# Substitutions in a minibinder against a Bacteroides fluxus protein

The target is a conserved domain protein from Bacteroides fluxus.

Target sequence: MNGDSIVVQNHGEGMHMAMLIQNNDNKWQYFSVNGDNVYVSGKFSGGRRFDEGYIIPTTREQDTEMRNTFVKISQNEEYDFLGNNCTTTVQRAMEGVGLKTYDMKARKIPLDYGIGDSYIIVKNQRPIIPGDSFQSIIRFNPSGIYMQRMKKR

Starting binder sequence: QSELKREFKRILKRLVELARKENNSEEDKEEIIELLKELARVMKELFKDSSPRKKRIAARMLKEGGKSVEKNPDYAENFVVQIVAFLQ

The predicted pose of the binder on its target:
């Protein structure tokens, strides 16, 4: 129940991704990698307007481990657009507790707009554009609940 | 048009090859920098008639992704994957 879910959030027209995770006092904490820092806030969205959210069932133990992962990454890893960013941190936190975020299987990636026969075979390549990653998380966690930002008056 | 697409394919294919090397020489790193410059030129032309949103995403990918690949050539494979996925 409390601590039994997280909310994955997409902000800024699909340009930023973050998580809401409850602490042991059942207060929502907002976790976001923004540049060189993890930002933790008691506000539901860190004070930002989010575009959409996705609620995924979890356990108290998973929530604790995900919070620890965010902190660990922020303390030990340097920001990098492709290797360590807002999106990959959410994905790694989820993956660390057994939640699937993208297809790890080998697949063909066409190098020519899909027209010719030139391709590479890739494996374990995360979608790192926040909007794309958000949709992938939905696809691989179909029991979740989608939330859309309420329109302003 | 067909020349632009050939250059695009050549650049992406070469970036992947370099990303898969166990070690990159200084010459490899210099080649990566030139490939990224060429890619920026090619993508600017490919997206010239695209929506403002698509142009913003492409520009960020080129700028920030390019910096990542310059620092660590291993990231070039994921970079290529993201570019191809974005075009679809």
């Amino acid at each position: 129940m409390n601590g039994d879910s997280i909310v994955v959030q997409n902000h800024g027209e699909g340009m930023h991704m973050a998580m809401l995770i409850q602490n042991n006092d059942n207060k929502w904490q907002y976790f976001s990698v923004n540049g060189d820092n993890v930002y933790v806030s008691g506000k539901f969205s860190g004070g930002r307007r989010f575009d959409e959210g996705y609620i995924i069932p979890t356990t108290r133990e998973q929530d604790t481990e995900m919070r620890n992962t965010f902190v660990k990454i922020s303390q030990n890893e340097e920001y990098d657009f492709l290797g360590n960013n807002c999106t990959t941190t959410v994905q790694r936190a989820m993956e660390g507790v057994g939640l699937k975020t993208y297809d790890m299987k080998a697949r063909k990636i066409p190098l020519d707009y899909g027209i010719g026969d030139s391709y590479i075979i890739v494996k374990n390549q995360r979608p790192i554009i926040p909007g794309d990653s958000f949709q992938s998380i939905i696809r691989f966690n179909p029991s979740g609940i989608y939330m859309q930002r309420m329109k302003k008056r | 048009q067909s020349e632009l697409k050939r250059e695009f394919k050549r650049i992406l294919k070469r970036l992947v090859e370099l990303a898969r090397k166990e070690n990159n020489s200084e010459e490899d790193k210099e080649e990566i920098i030139e490939l990224l410059k060429e890619l920026a030129r090619v993508m600017k032309e490919l997206f010239k008639d695209s929506s403002p949103r698509k142009k913003r995403i492409a520009a960020r990918m080129l700028k920030e992704g390019g910096k990542s690949v310059e620092k660590n050539p291993d990231y070039a494979e994921n970079f290529v994957v993201q570019i191809v996925a974005f075009l679809q």

Every structure and binding outcome here is a computed prediction, not a measurement.

## Mutant 1

Q: What happens when the binder has asparagine in place of Gln82 and arginine in place of Ala85?

A: The predicted effect is positive, and this mutant becomes the parent sequence. Asn82 keeps the hydrogen bonds to the target backbone at Arg126 and Ile128 and also meets Pro127. Arg85 hydrogen-bonds to target Gln125, where alanine had no lasting contact. Either the shorter amide or the added bond could be responsible.

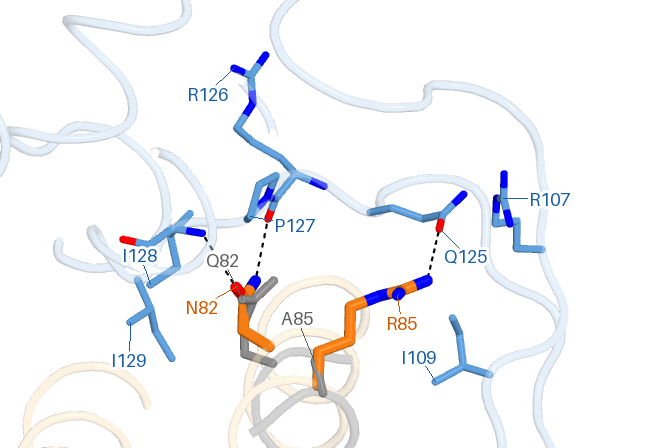
Binder Asn82 and Arg85 near target Gln125 to Ile129, with old side chains gray, new ones orange and target residues blue. Dashes in these pictures mark polar contacts in a single prediction; the text counts only contacts that most of the models share.

## Mutant 2

Q: What about methionine in place of Lys9, isoleucine in place of Ser68, lysine in place of Tyr75 and valine in place of Gln88?

A: The predicted effect is strongly negative, so the parent sequence stays. Ile68 cannot make serine's hydrogen bonds to target Asp80 and the backbone of Phe81 and Leu82, a plausible cause. Lys75 forms a salt bridge with target Asp80 but gives up tyrosine's contacts with Leu82 and Gly83. Met9 shifts from target Leu111 to Tyr113, and Val88 finds no stable partner.

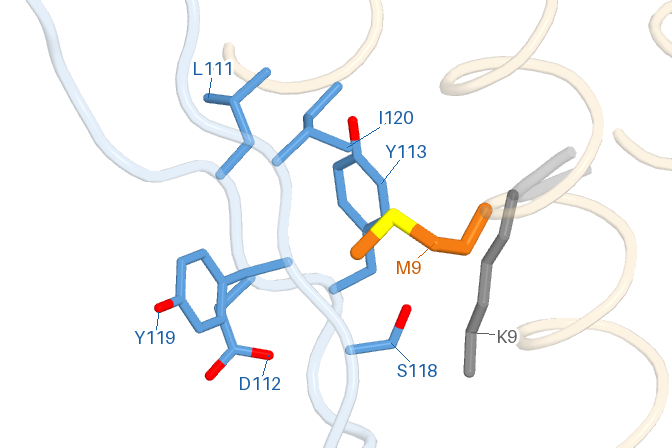
Methionine in place of binder Lys9, near target Leu111, Tyr113 and Ser118.

## Mutant 3

Q: How does the binder fare with leucine in place of Lys5?

A: The predicted effect is neutral, and the substitution is dropped. Lysine only grazed target Ile115, whereas leucine rests against Tyr113. Binder Phe8 loses its contact with that same ring, so one nonpolar contact may simply replace another.

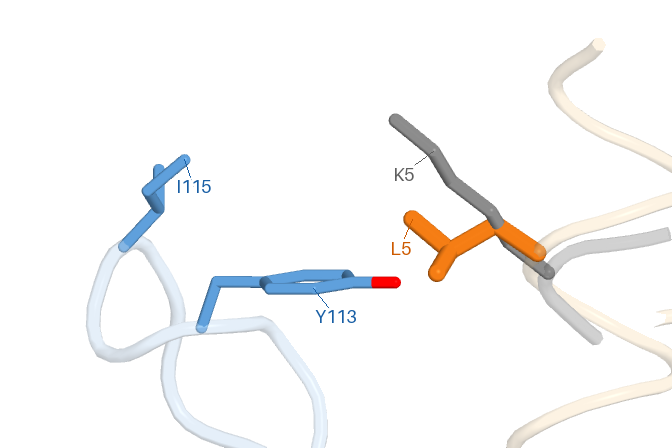
Leucine in place of binder Lys5, near target Tyr113 and Ile115.

## Mutant 4

Q: What does leucine in place of Arg85 do?

A: It has a positive predicted effect and joins the parent sequence. Arginine's hydrogen bond to target Gln125 gives way to nonpolar contact with Pro127, while binder Glu77, Asn78 and Val81 now engage Gln125. Leucine probably suits the proline ring and leaves the glutamine available to these neighbors.

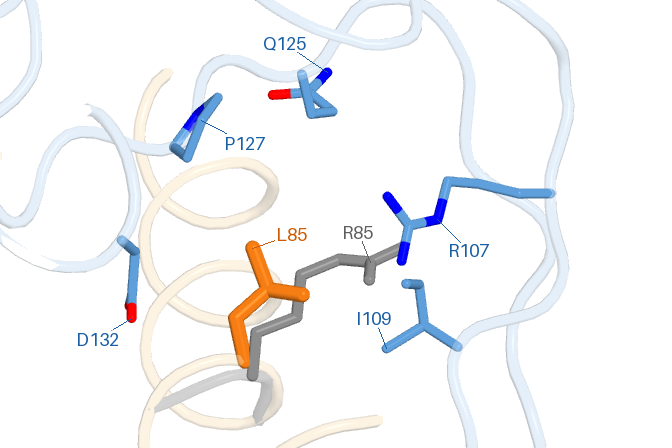
Leucine in place of binder Arg85, near target Ile109, Gln125 and Pro127.

## Mutant 5

Q: What follows from isoleucine in place of Val69, alanine in place of Val84, isoleucine in place of Leu85 and phenylalanine in place of Leu87?

A: Together they are predicted to be neutral, and none is kept. Ile69 reaches target Leu82 more fully, and Ile85 moves from target Pro127 to Ile109, which the smaller Ala84 now hardly reaches. Phe87 has less contact with target Tyr113 than leucine had. These gains and losses may cancel.

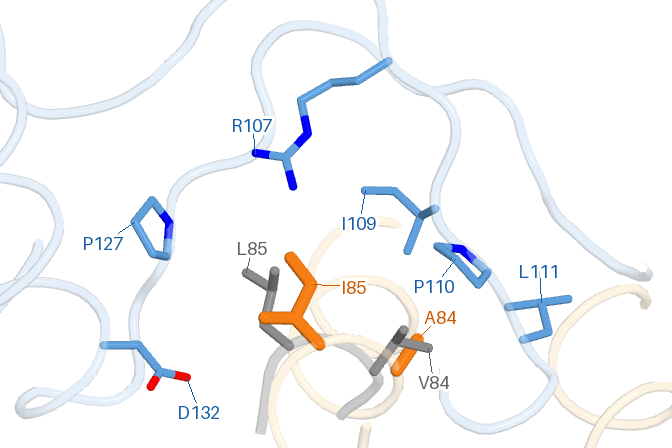
The new binder Ile85 and Ala84, near target Ile109 and Pro127.

## Mutant 6

Q: What comes of tryptophan in place of Lys9 and phenylalanine in place of Tyr75?

A: The pair has a negative predicted effect and is set aside. Phe75 keeps tyrosine's contacts with target Asp80, Leu82 and Gly83. Trp9 leaves target Leu111 and Ser118 for Pro110 and Tyr113, and binder Leu12 and Leu46 lose contacts in that area. The bulky tryptophan seems the likelier cause.

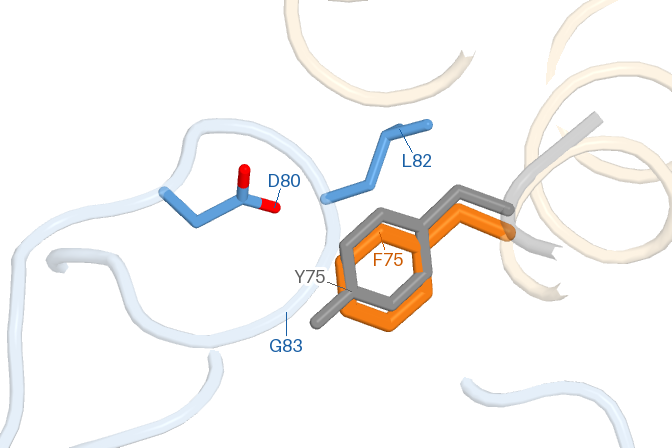
Phenylalanine in place of binder Tyr75, near target Asp80, Leu82 and Gly83.

## Mutant 7

Q: And phenylalanine in place of Tyr75 with arginine in place of Leu85?

A: The predicted effect is negative, and the parent sequence stands. Phe75 again preserves the ring's contacts. Arg85 trades contact with target Pro127 for a hydrogen bond to the Gln125 backbone. This reverses the substitution in mutant 4, which could explain the decline by itself.

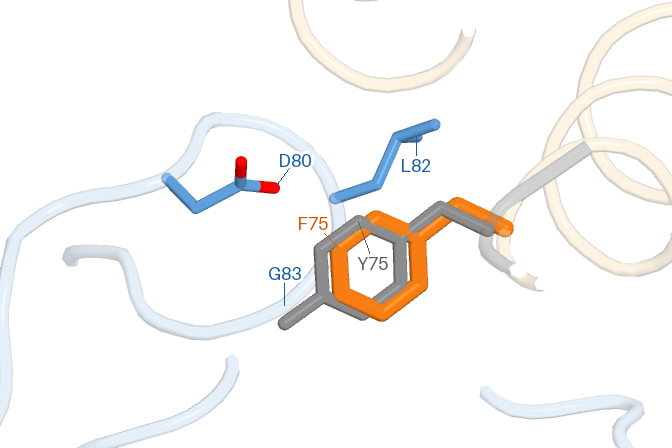
Phenylalanine in place of binder Tyr75, beside target Asp80, Leu82 and Gly83.

## Mutant 8

Q: What is the effect of methionine in place of Leu87?

A: It is neutral in the prediction, so leucine stays. Both side chains lie against target Tyr113, which suggests that either nonpolar group serves. Elsewhere, binder Lys71 gains a salt bridge with target Asp80, and binder Leu46 loses touch with target Tyr113.

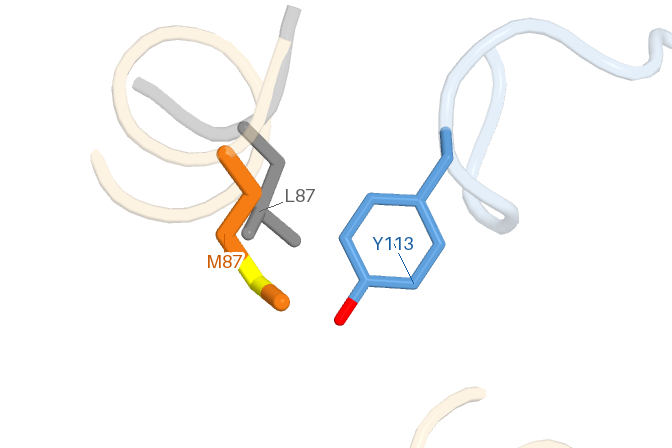
Methionine in place of binder Leu87, near target Tyr113.

## Mutant 9

Q: How does arginine in place of Lys5 compare with the parent sequence?

A: The predicted effect is neutral, and lysine is retained. Both residues are long and positively charged, and both lean on target Tyr113 without further changes at the interface.

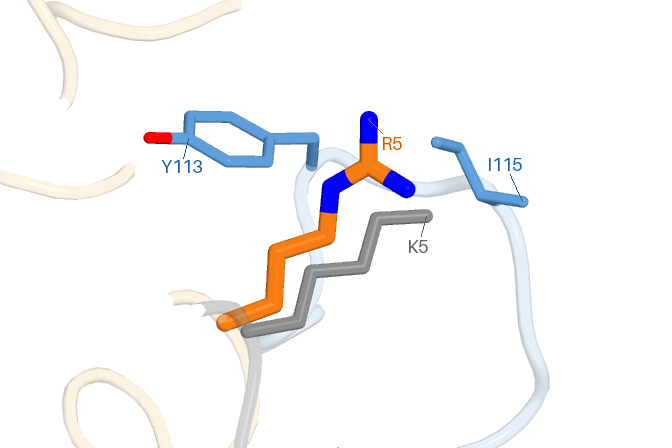
Arginine in place of binder Lys5, near target Tyr113 and Ile115.

## Mutant 10

Q: What about arginine in place of Lys9, isoleucine in place of Leu12, and tyrosine in place of both Arg60 and Leu87?

A: A strongly negative predicted effect rules this mutant out. Arg9 loses contact with target Ser118, and Tyr60 with target Met15. Ile12 and Tyr87 keep their partners, but binder Phe8 and Leu46 come away from target Tyr113. The cost may be spread over several sites.

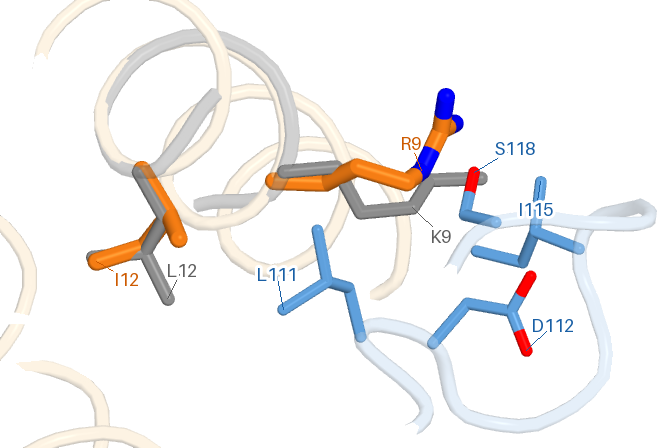
The new binder Arg9 and Ile12, near target Leu111 and Ser118.

## Mutant 11

Q: What happens with arginine in place of Lys13 and methionine in place of Leu87?

A: The predicted effect is neutral, and neither is carried forward. Arg13 stays against target Leu111 and adds a hydrogen bond to the Tyr119 backbone. Target Tyr113, however, loses binder Leu46 and is only brushed by Met87, which may offset the new bond.

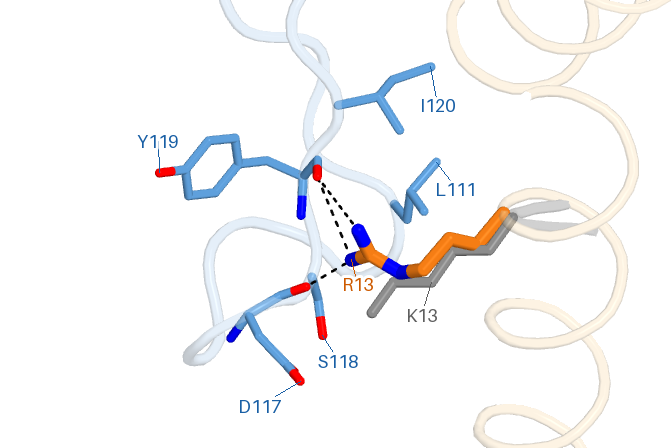
Arginine in place of binder Lys13, near target Leu111 and Tyr119.

## Mutant 12

Q: How does the binder respond to arginine in place of Lys5 and isoleucine in place of Val81?

A: The predicted effect is strongly negative, and both are discarded. Arg5 still meets target Tyr113 and was neutral alone, which points to Ile81. Isoleucine keeps valine's contacts with target Val122 and Gln125 and adds Ile109 and Ile120. Added contacts do not explain a decline, though the extra methyl group may crowd a snug site.

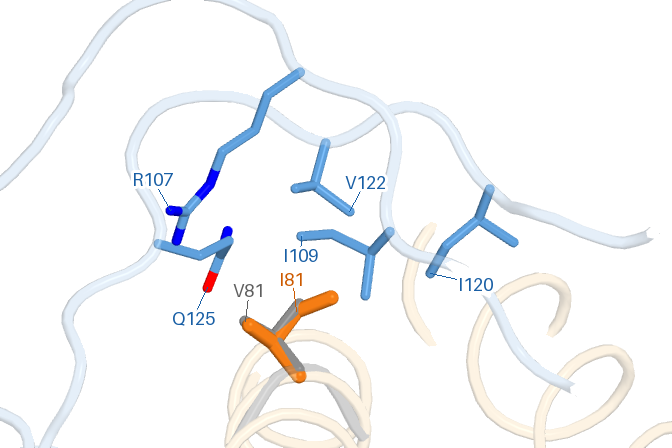
Isoleucine in place of binder Val81, near target Ile109, Ile120, Val122 and Gln125.

## Mutant 13

Q: What do leucine in place of Lys9 and glutamine in place of Met61 do?

A: Their predicted effect is strongly negative, leaving the parent sequence unchanged. Leu9 keeps target Leu111 but loses Ser118, and binder Leu12 and Lys13 both part from target Leu111. Polar Gln61 sits against target Phe81 instead of Ile129. Disturbed nonpolar packing at either site could be to blame.

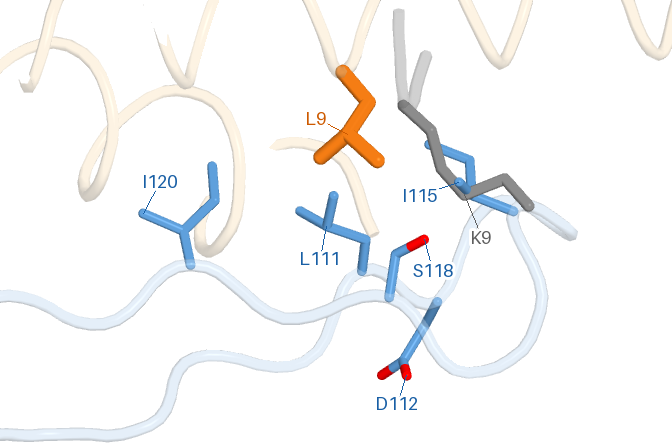
Leucine in place of binder Lys9, near target Leu111, Ser118 and Ile120.

## Mutant 14

Q: What about tyrosine in place of Phe8, glycine in place of Lys9, arginine in place of Lys13 and glutamine in place of Arg53?

A: The predicted effect is positive, and all four enter the parent sequence. Gly9 largely gives up lysine's contacts with target Leu111 and Ser118. Arg13 leaves target Leu111 and hydrogen-bonds to Ser118 and the Tyr119 backbone. Since Arg13 lacked the serine bond in mutant 11, glycine may make room for it, though no substitution is isolated here. Tyr8 stays on target Tyr113, and Gln53, like the arginine before it, only skims target Glu13.

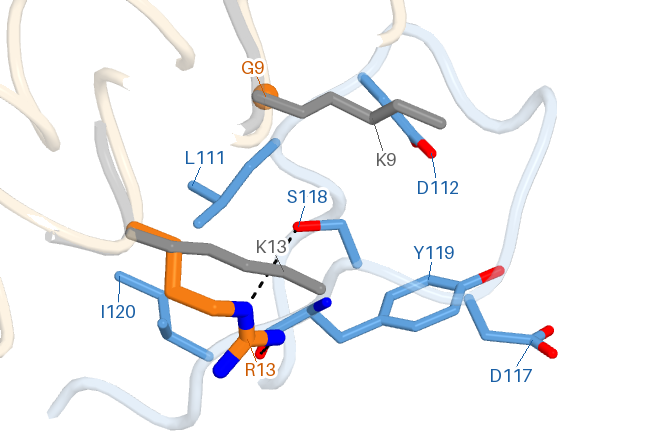
The new binder Arg13 and Gly9, near target Leu111, Ser118 and Tyr119.

## Mutant 15

Q: What results from arginine in place of Leu85 and asparagine in place of Gln88?

A: With a negative predicted effect, this mutant is not kept. In the parent sequence, Leu85 now lies against target Arg107, Ile109 and Gln125. Arginine forms a salt bridge with target Asp132 but comes close to the positive Arg107, so repulsion and lost packing may outweigh the gain. Asn88 keeps contact with target Tyr113 and adds a hydrogen bond to it.

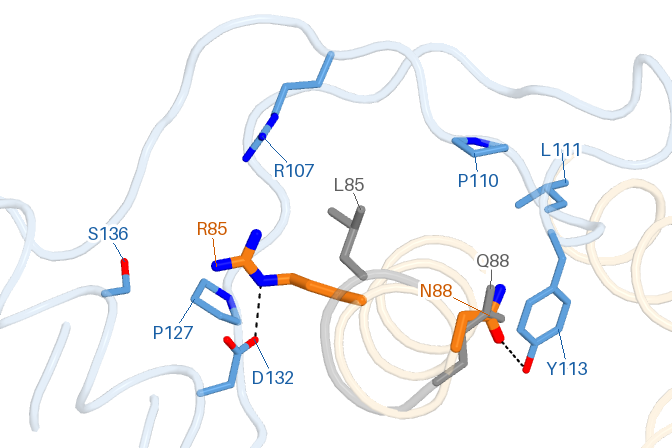
The new binder Arg85 and Asn88, near target Arg107, Tyr113 and Asp132.

## Mutant 16

Q: What happens with isoleucine in place of each of Arg60, Asn82 and Leu87, plus valine in place of Gln88?

A: The predicted effect is strongly negative, and the parent sequence holds. Ile82 touches target Ile128 and Ile129 but cannot make the amide's bonds to the target backbone. Ile60 loses target Met15 and Phe81, while Ile87 and Val88 make little or no contact. Binder Asn78 also loses its bond to target Arg126, so missing hydrogen bonds are a likely contributor.

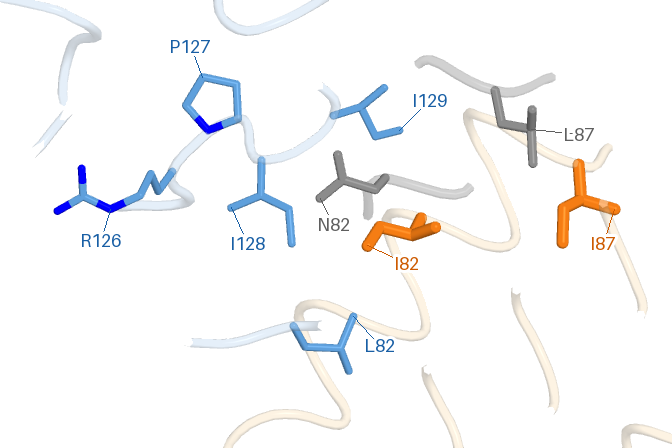
The new binder Ile82 and Ile87, with target Arg126 to Ile129.

## Mutant 17

Q: What about glutamate in place of Lys5, histidine in place of Arg6, methionine in place of Phe79 and leucine in place of Phe86?

A: The combination is predicted to be neutral and is not adopted. Glu5 keeps target Tyr113, but neither it nor His6 retains contact with target Ile115. Met79 covers target Leu82 as phenylalanine did, and Leu86 moves from target Pro127 and Asp132 to Ile129. Nonpolar contact appears broadly preserved.

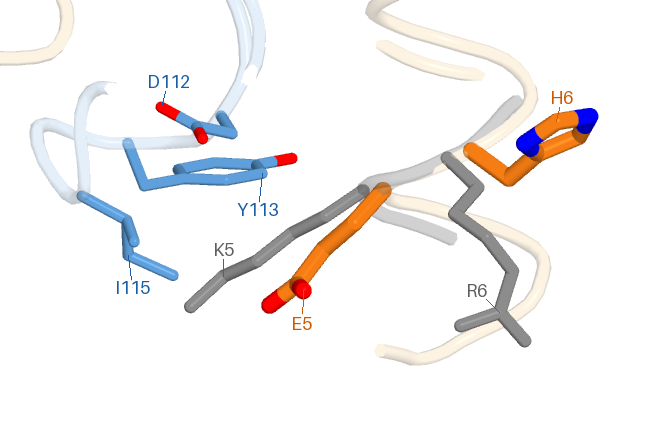
The new binder Glu5 and His6, with target Tyr113 and Ile115.

## What the target wants from a binder

Mutant 14 is the best design overall, with a confidently modelled interface and far better predicted binding than the start. It carries Tyr8, Gly9, Arg13, Gln53, Asn82 and Leu85.

Final binder sequence: QSELKREYGRILRRLVELARKENNSEEDKEEIIELLKELARVMKELFKDSSPQKKRIAARMLKEGGKSVEKNPDYAENFVVNIVLFLQ

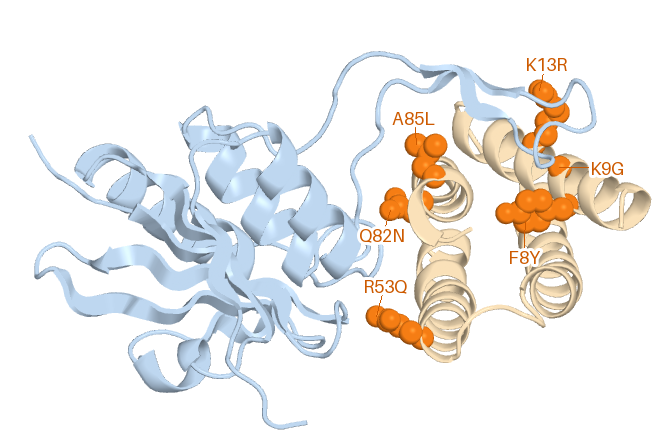
The final complex, with the target pale blue, the binder pale orange and side chains that differ from the start as orange spheres.

The predictions favor polar side chains where the target exposes its backbone. Binder Ser68 bonds to target Phe81 and Leu82, binder Asn78 and Asn82 to the target's Arg126 to Ile128 loop, and binder Arg13 and Arg20 to target Tyr119 and Ile121.

Around those bonds they favor well-fitted nonpolar groups: aromatic rings at binder positions 8 and 75, facing target Tyr113 and Leu82, along with binder Leu12, Met61, Val81 and Leu85. Leucine over arginine at 85 is the only gain shown by a single substitution. Binder position 5 tolerates varied side chains, and 87 accepts methionine.

The predictions argue against arginine at binder position 85 and isoleucine at 81. Less certainly, because these came in combinations, they disfavor isoleucine at 68 or 82, replacing Arg60, glutamine at 61, and methionine, tryptophan, arginine or leucine at 9, where the best design has glycine alongside Arg13.